# Nanobody substitutions at the surface of ribosomal protein L7Ae

The starting nanobody covered a largely helical, hydrophobic face of L7Ae, a ribosomal protein from Bacillaceae, together with a neighbouring strand and an acidic loop. All structures and effects described here were computed by comparing modelled complexes, and none was measured.

Target sequence: MLTRGKVNGSTKKLTQMQLTCIWVSDNIIKVLPFILVTLEDMKMSYEKVAQAKSDIIIGTKQTLKAMKNGEVDEVITADDADQSMTFKVADMARQLNIPHTRVASMKELGNACGIDVGAATVAIKQ

Starting nanobody: QVQLQESGGGLVQAGGSLRLSCAVSGISAYAAIMYWYRQAPGKQRELVAIIAFFDKTVYADSAKGRFTISRDNTKNTVYLQMDNLKPEDTAVYYCNALSDLEQYWGQGTQVTVSS

Modelled complex:
């Protein structure tokens, strides 16, 4: 167990053990596995987008069109995007039985696409 | 540069309500794990609430049923709604963020609940 004052005198990265020690209540212990698994799942999703290269569609309007045309294997939406637009993608994906994956960050999703701006919606083509 | 700035503290009578705000810059509050802590005089800092990815929330037992953590990504701001306040809730309240394995703290806002 590491205390904050012992490990450093400044704001530094916390290890998984330090996070656990900060979170000592039963409720906090229950959420830590969710956090760790979710971080890993999102990392894998960003990597999947990055590896798809030319087989992606970027943008909500273009993704909705491609979904209607049956051209989409999977859609990915960023949770920090405008929810009015990403809800449309989520709703259509459910209606069409297209896998829908959520990630937390437009910035990271855009980076995975190789663009200099954030991405709210990305589709992986069939 | 990541910055967290708490506001909304003050003096309130028991049974009253306050809403604390944590303005976040430099990162997306929605893409981080966000926490509220408090520290009463002479006591150790304790967790109050967590909001994690996809709006997963967790509350300390002392906060359940009275406090609500939330966030608004259009304002990049995290809130702690505190209802039915008690003198025991008197503390400095801190906002905390975990992003990319880095932890960031605000400077805190004082909440004082009078009987």
């Amino acid at each position: 167990m590491l205390t904050r004052g012992k490990v450093n005198g400044s704001t530094k990265k916390l290890t998984q053990m330090q996070l656990t020690c900060i979170w000592v209540s039963d409720n906090i212990i229950k959420v830590l596995p969710f956090i760790l698994v979710t971080l890993e799942d999102m990392k894998m999703s960003y990597e999947k987008v990055a590896q798809a290269k030319s087989d992606i569609i970027i943008g909500t309007k273009q993704t909705l069109k491609a979904m209607k045309n049956g051209e989409v294997d999977e859609v990915i939406t960023a949770d920090d995007a405008d929810q009015s637009m990403t809800f449309k993608v989520a709703d259509m994906a459910r209606q069409l039985n297209i896998p829908h994956t959520r990630v937390a960050s437009m910035k990271e999703l855009g980076n995975a696409c190789g663009i200099d701006v954030g991405a709210a919606t990305v589709a992986i083509k069939q | 540069q990541v910055q967290l700035q708490e506001s909304g503290g003050g003096l309130v009578q028991a049974g009253g309500s306050l809403r604390l705000s944590c303005a976040v810059s430099g990162i997306s509050a929605y893409a981080a794990i966000m926490y509220w802590y408090r520290q009463a005089p002479g006591k150790q800092r304790e967790l109050v609430a967590i909001i994690a990815f996809f709006d997963k929330t967790v509350y300390a037992d002392s906060a359940k049923g009275r406090f609500t953590i939330s966030r608004d990504n259009t304002k990049n701001t995290v809130y702690l709604q505190m209802d039915n306040l008690k003198p025991e809730d008197t503390a400095v309240y801190y906002c905390n963020a975990l992003s990319d394995l880095e932890q960031y703290w605000g400077q805190g806002t004082q909440v004082t609940v009078s009987s």

Numbering runs sequentially along each chain and follows no antibody scheme.

## The binding loops against the helices and acidic loop

In round 1, the Ile33→Val variant's predicted affinity increased. This CDR1 position packed against target Ile35 both before and after the substitution, so the contacts did not explain the gain, although the smaller branched side chain may have fitted more easily. The variant became the current lead.

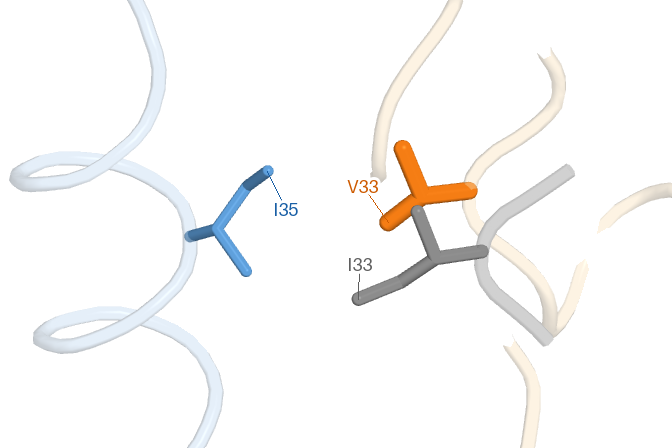
Binder Ile33→Val beside target Ile35, with the old side chain gray, the new one orange and the target's residues blue. Each close-up shows one of several predicted models, with close polar atoms joined by dashes; the text goes by what most predictions agree on, which may be fewer bonds.

With Leu98→Phe in round 2, affinity was expected to stay about the same. The CDR3 leucine had rested on target Leu19, whereas phenylalanine found no steady partner and the binder shifted. That contact appeared dispensable, and the lead was kept.

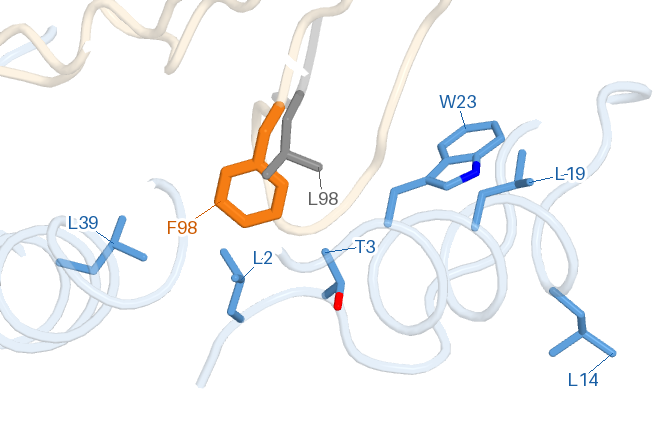
Binder Leu98→Phe with target residues including Leu14, Leu19 and Trp23.

Round 3's combination, Val33→Ile + Lys56→Glu + Thr57→Ile, severely compromised predicted affinity, and the binder could no longer be placed reliably. It undid round 1 and replaced two CDR2 residues: Lys56, which lay against target Val31 and Phe34, and Thr57, which had no steady contact. Glutamate's shorter, acidic side chain may have suited that hydrophobic patch poorly, but its effect was not isolated.

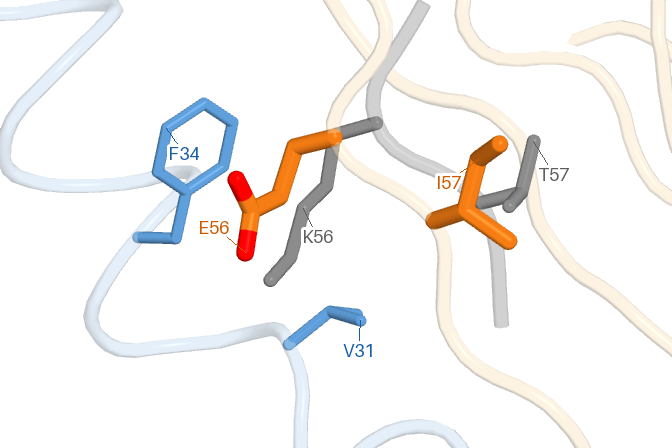
Binder Lys56→Glu + Thr57→Ile with target Val31 and Phe34.

Introduced in round 4, Tyr30→Val improved the modelled affinity. In the current lead, this CDR1 tyrosine packed on target Asp80, while valine reached both Asp79 and Asp80. A compact side chain seemingly sat better against the loop than a large ring. The substitution was carried forward.

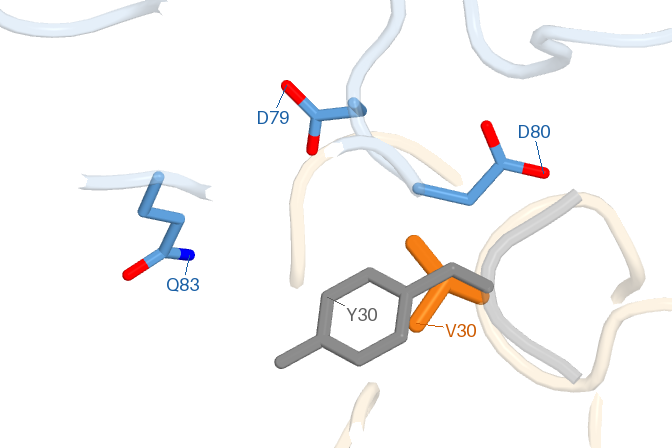
Binder Tyr30→Val with target Asp79, Asp80 and Gln83.

In round 5, the Leu101→Val variant's computed affinity was roughly maintained. The CDR3 leucine had only grazed target Leu19, and valine made no lasting contact. As the binder shifted, its Ile50 replaced its Lys56 against target Val31, and its Tyr104 left target Thr11. These changes may have offset one another, and the lead stood.

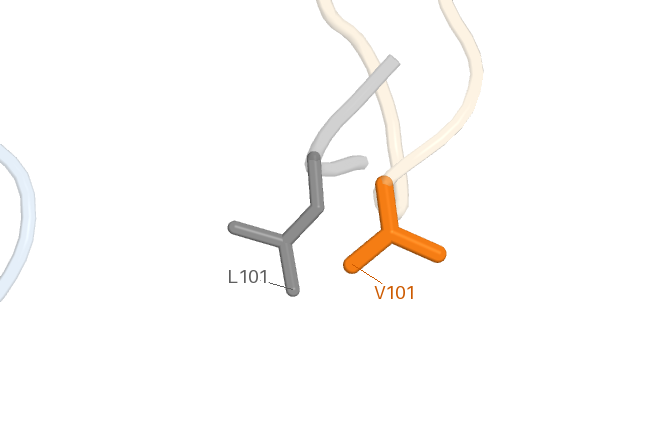
Binder Leu101→Val, with no target residue near enough to be drawn.

## The CDR2 aromatics and surrounding positions

With Phe54→Met in round 6, affinity was predicted to fall sharply, and no dependable binding mode emerged. The CDR2 phenylalanine had nestled among target Thr38, Asp79, Arg102 and Val103. Methionine is also hydrophobic, which suggested that the site needed the shape of a flat, rigid ring as well.

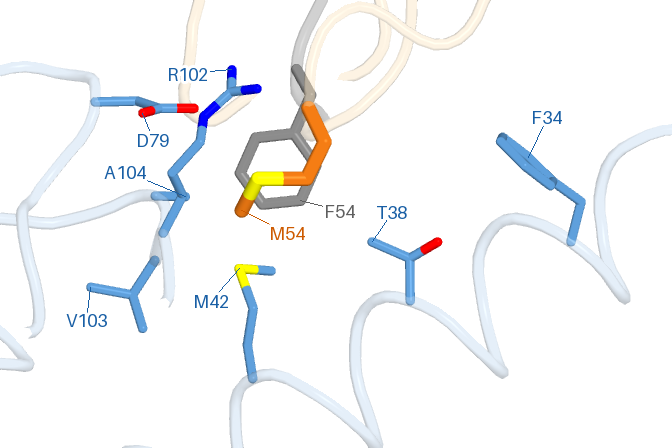
Binder Phe54→Met with target residues including Thr38, Asp79, Arg102 and Val103.

In round 7, Phe53→Met + Val58→Gln + Gln103→Val greatly weakened predicted binding and left the pose uncertain. In CDR2, Phe53 had packed on target Ile35, Thr38, Leu39, Met42 and Ala104, and Val58 on target Asn27 and Val31. CDR3 Gln103 had only brushed the target. Loss of the well-surrounded ring was a plausible cause, though unproven.

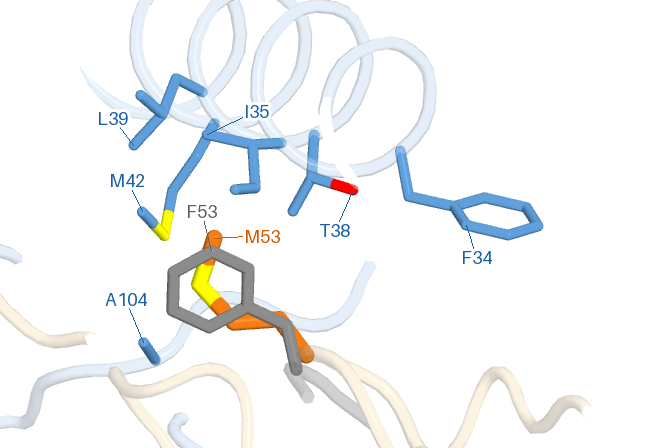
Binder Phe53→Met with target residues including Ile35, Thr38, Leu39 and Met42.

Introduced together in round 8, Lys56→Val + Tyr59→Val + Tyr104→Ser gave a far lower expected affinity and no trustworthy complex. All three shortened side chains at the interface: Lys56 against target Val31 and Phe34, CDR2 Tyr59 at the edge of target Asn27, and CDR3 Tyr104 on target Thr11. Lost packing may have added up, but the individual costs were unresolved.

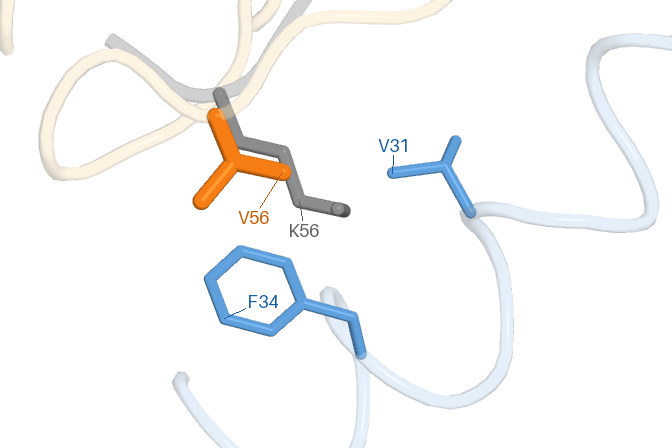
Binder Lys56→Val with target Val31 and Phe34.

In round 9, the Tyr35→Arg + Lys56→Pro + Leu98→Asn variant's predicted affinity decreased steeply, and its position on the target was unclear. Arginine put a charge where CDR1 Tyr35 had skimmed target Ile35, and asparagine replaced the hydrophobic partner of target Leu19. Proline removed the long side chain lying on target Val31 and Phe34 and could have distorted CDR2. Any of these may have contributed.

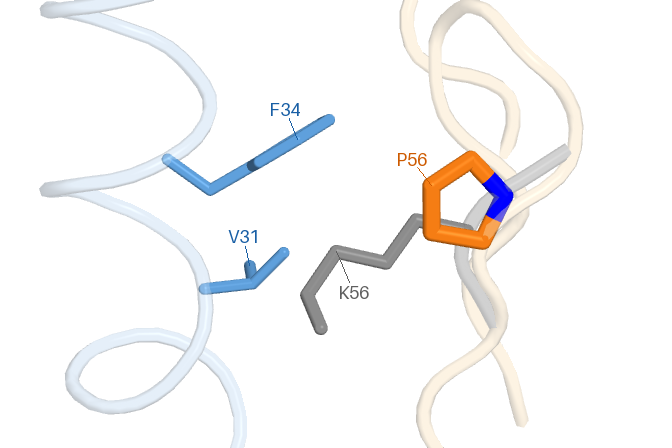
Binder Lys56→Pro with target Val31 and Phe34, the variant superposed on the earlier design's pose.

With Phe54→Tyr in round 10, affinity was expected to drop heavily, and the model found no convincing placement. Tyrosine adds only a hydroxyl to the ring held among target Thr38, Asp79, Arg102 and Val103, so the site probably lacked room or a suitable partner for that group. Together with round 6, this pointed to a need for both ring shape and a nonpolar tip.

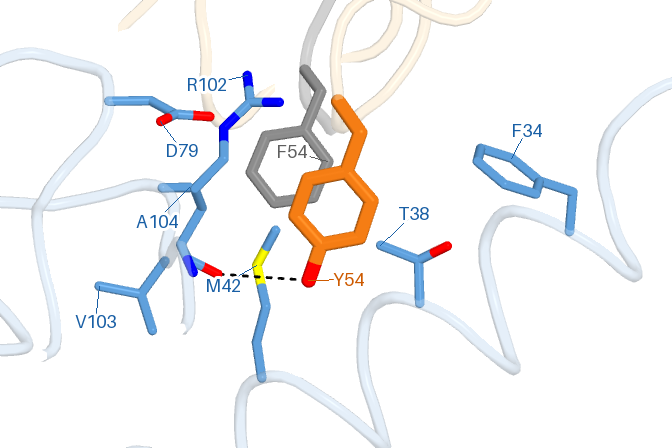
Binder Phe54→Tyr with target residues including Thr38, Met42, Arg102 and Val103.

Round 11's Phe53→Asp + Glu102→Val + Tyr104→Leu badly compromised computed affinity, leaving the binding mode undefined. In CDR3, Glu102 had lightly touched target Lys12, and Tyr104 had rested on target Thr11. Placing a short, charged aspartate among target Ile35, Leu39 and Met42 seemed the likeliest problem, although it was not tested alone.

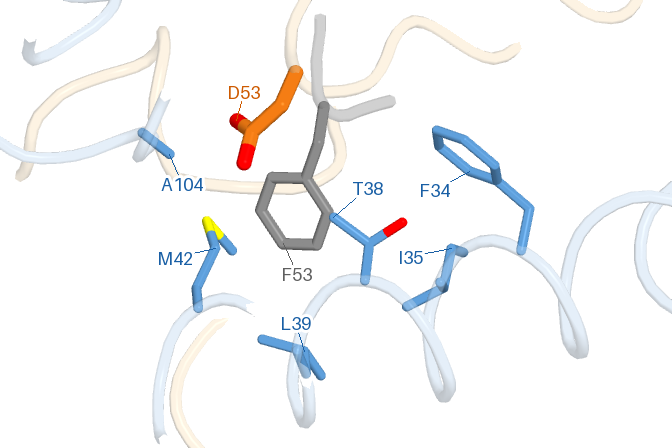
Binder Phe53→Asp near target Ile35, Leu39 and Met42, the variant superposed on the earlier design's pose.

## The CDR3 edge and the far end of CDR2

Introduced in round 12, Gln103→Met left predicted affinity essentially conserved. Glutamine had made marginal contact with target Thr11, Leu19 and Ile22, whereas methionine settled on Ile22. This hydrophobic contact brought no clear benefit, and the lead was retained.

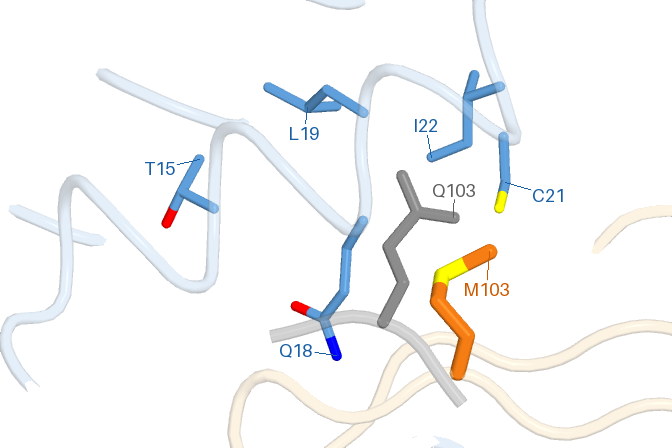
Binder Gln103→Met with target residues including Gln18, Leu19 and Ile22.

In round 13, the Val58→Ser + Leu98→Val + Glu102→Lys variant's modelled affinity increased. Val58 had packed on target Asn27 and Val31. Serine instead hydrogen-bonded to the backbone of target Asn27 and Ile28 while packing on Ile28 and Val31. In CDR3, position 98 traded target Leu19 for a slight touch on Leu14, and position 102 lost its faint contact with target Lys12.

The pose also moved. Binder Ala52 replaced binder Phe53 against target Ile35, binder Tyr104 left target Thr11, and binder Lys64 drew away from the like charge of target Lys30. The new hydrogen bonds offered an attractive explanation, but no single substitution could be credited. All three entered the current lead.

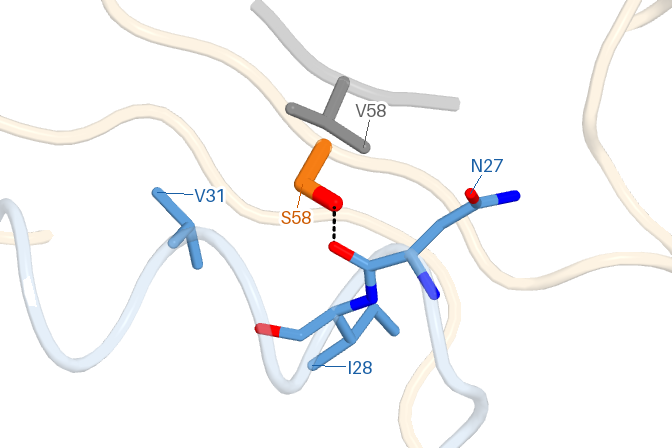
Binder Val58→Ser with target Asn27, Ile28 and Val31.

## The face against target Ile28 and Ile35

With Val33→Ser + Ile50→Arg + Asp100→Lys in round 14, affinity was predicted to decrease greatly, and no reliable pose remained. Binder Val33 and CDR2 Ile50 had packed on target Ile35 and Ile28, respectively, and polar replacements probably suited those partners poorly. Reversing the charge of CDR3 Asp100 might have relieved repulsion from target Glu108, but any such benefit was hidden.

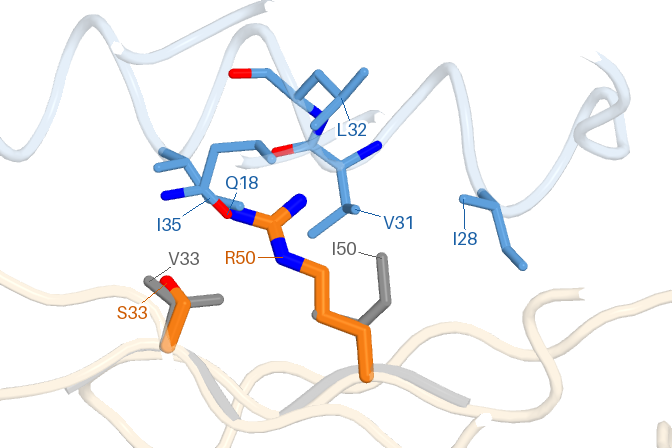
Binder Ile50→Arg + Val33→Ser near target Ile28, Val31 and Ile35, the variant superposed on the earlier design's pose.

In round 15, Ser28→Arg + Ile50→Trp + Phe54→Lys sharply reduced expected affinity and left the complex poorly defined. It replaced the CDR1 serine that hydrogen-bonded to target Asp80, put a bulky ring where isoleucine had met target Ile28, and exchanged Phe54 for a cation that would lie near target Arg102. Given rounds 6 and 10, the last change alone might have sufficed.

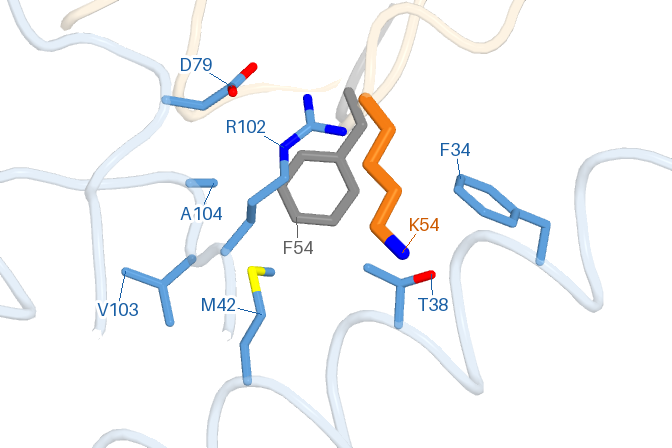
Binder Phe54→Lys near target Thr38, Asp79 and Arg102, the variant superposed on the earlier design's pose.

Introduced in round 16, Tyr35→Trp gave about the same predicted affinity. Tyrosine had grazed target Gln18 and Ile35, while tryptophan held no steady contact. In the shifted pose, binder Leu47 and Ile50 left target Ile28, Ile50 met target Val31, and binder Ser58 lost its hydrogen bond to target Asn27. The contacts did not readily explain why these losses were tolerated. The lead was unchanged.

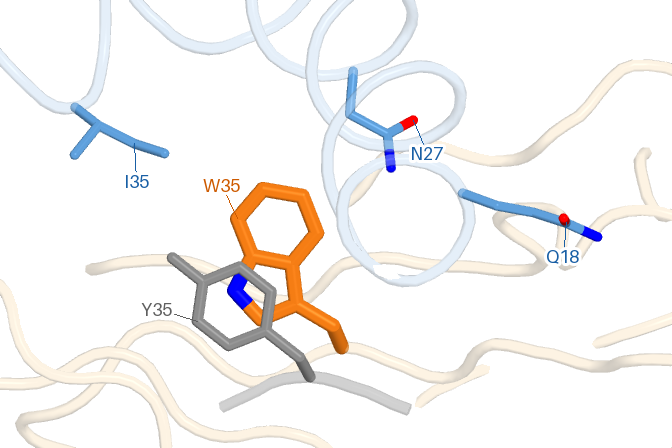
Binder Tyr35→Trp with target Gln18, Asn27 and Ile35.

In round 17, the Ile50→Val variant's computed affinity decreased steeply. Isoleucine had packed on target Ile28, but valine, smaller by one carbon, kept no steady contact, and the binder moved. This position apparently needed enough reach to meet the helix, whether at target Ile28 or, as in round 16, at Val31.

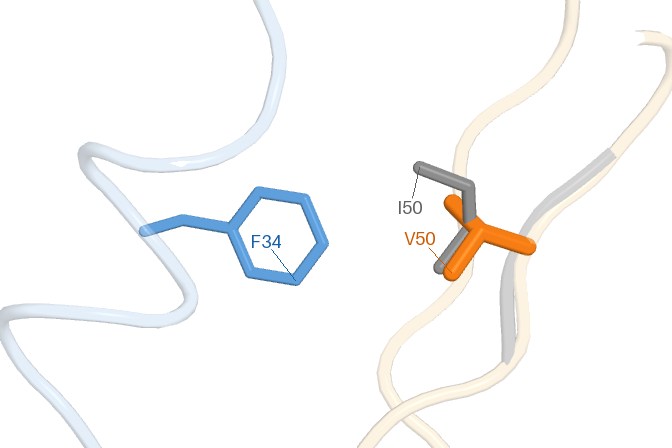
Binder Ile50→Val with target Phe34, the old binder superposed on the new pose.

## What this target wants from a binder

The best design came from round 13 and carried Tyr30→Val + Ile33→Val + Val58→Ser + Leu98→Val + Glu102→Lys. Its interface was modelled with confidence, and its predicted affinity far exceeded that of the starting nanobody.

Final sequence: QVQLQESGGGLVQAGGSLRLSCAVSGISAVAAVMYWYRQAPGKQRELVAIIAFFDKTSYADSAKGRFTISRDNTKNTVYLQMDNLKPEDTAVYYCNAVSDLKQYWGQGTQVTVSS

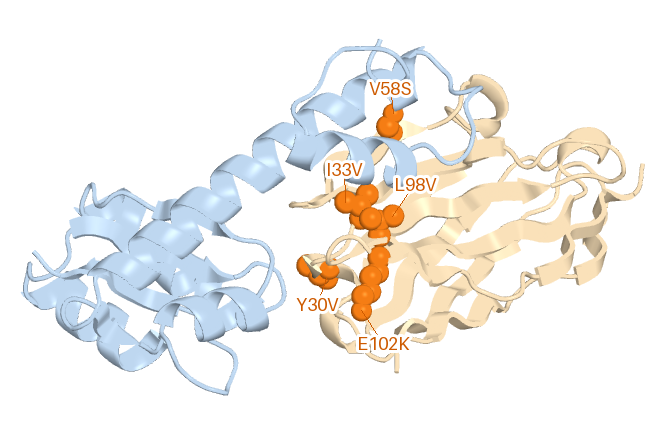
The final complex, with the target pale blue, the binder pale orange and side chains that differ from the start shown as orange spheres.

The predictions favored a closely fitted hydrophobic core in CDR2: phenylalanine at 54 against target Thr38, Asp79, Arg102 and Val103, and isoleucine at 50 against target Ile28. They also supported keeping binder Phe53 on target Leu39 and Met42 and binder Lys56 on target Phe34, although these were changed only in combinations.

Around that core, they favored compact side chains: valine at 33 against target Ile35, valine at 30 against the acidic loop and, less certainly, serine at 58 bonding to the target backbone. Binder Ser28 and framework Asn73 supplied further hydrogen bonds to the acidic loop. Single substitutions at CDR3 positions 98, 101 and 103 made little difference.

The predictions argued against shortening binder Ile50, replacing binder Phe54 even with methionine or tyrosine and, more tentatively, placing new charges against the target's hydrophobic helical face.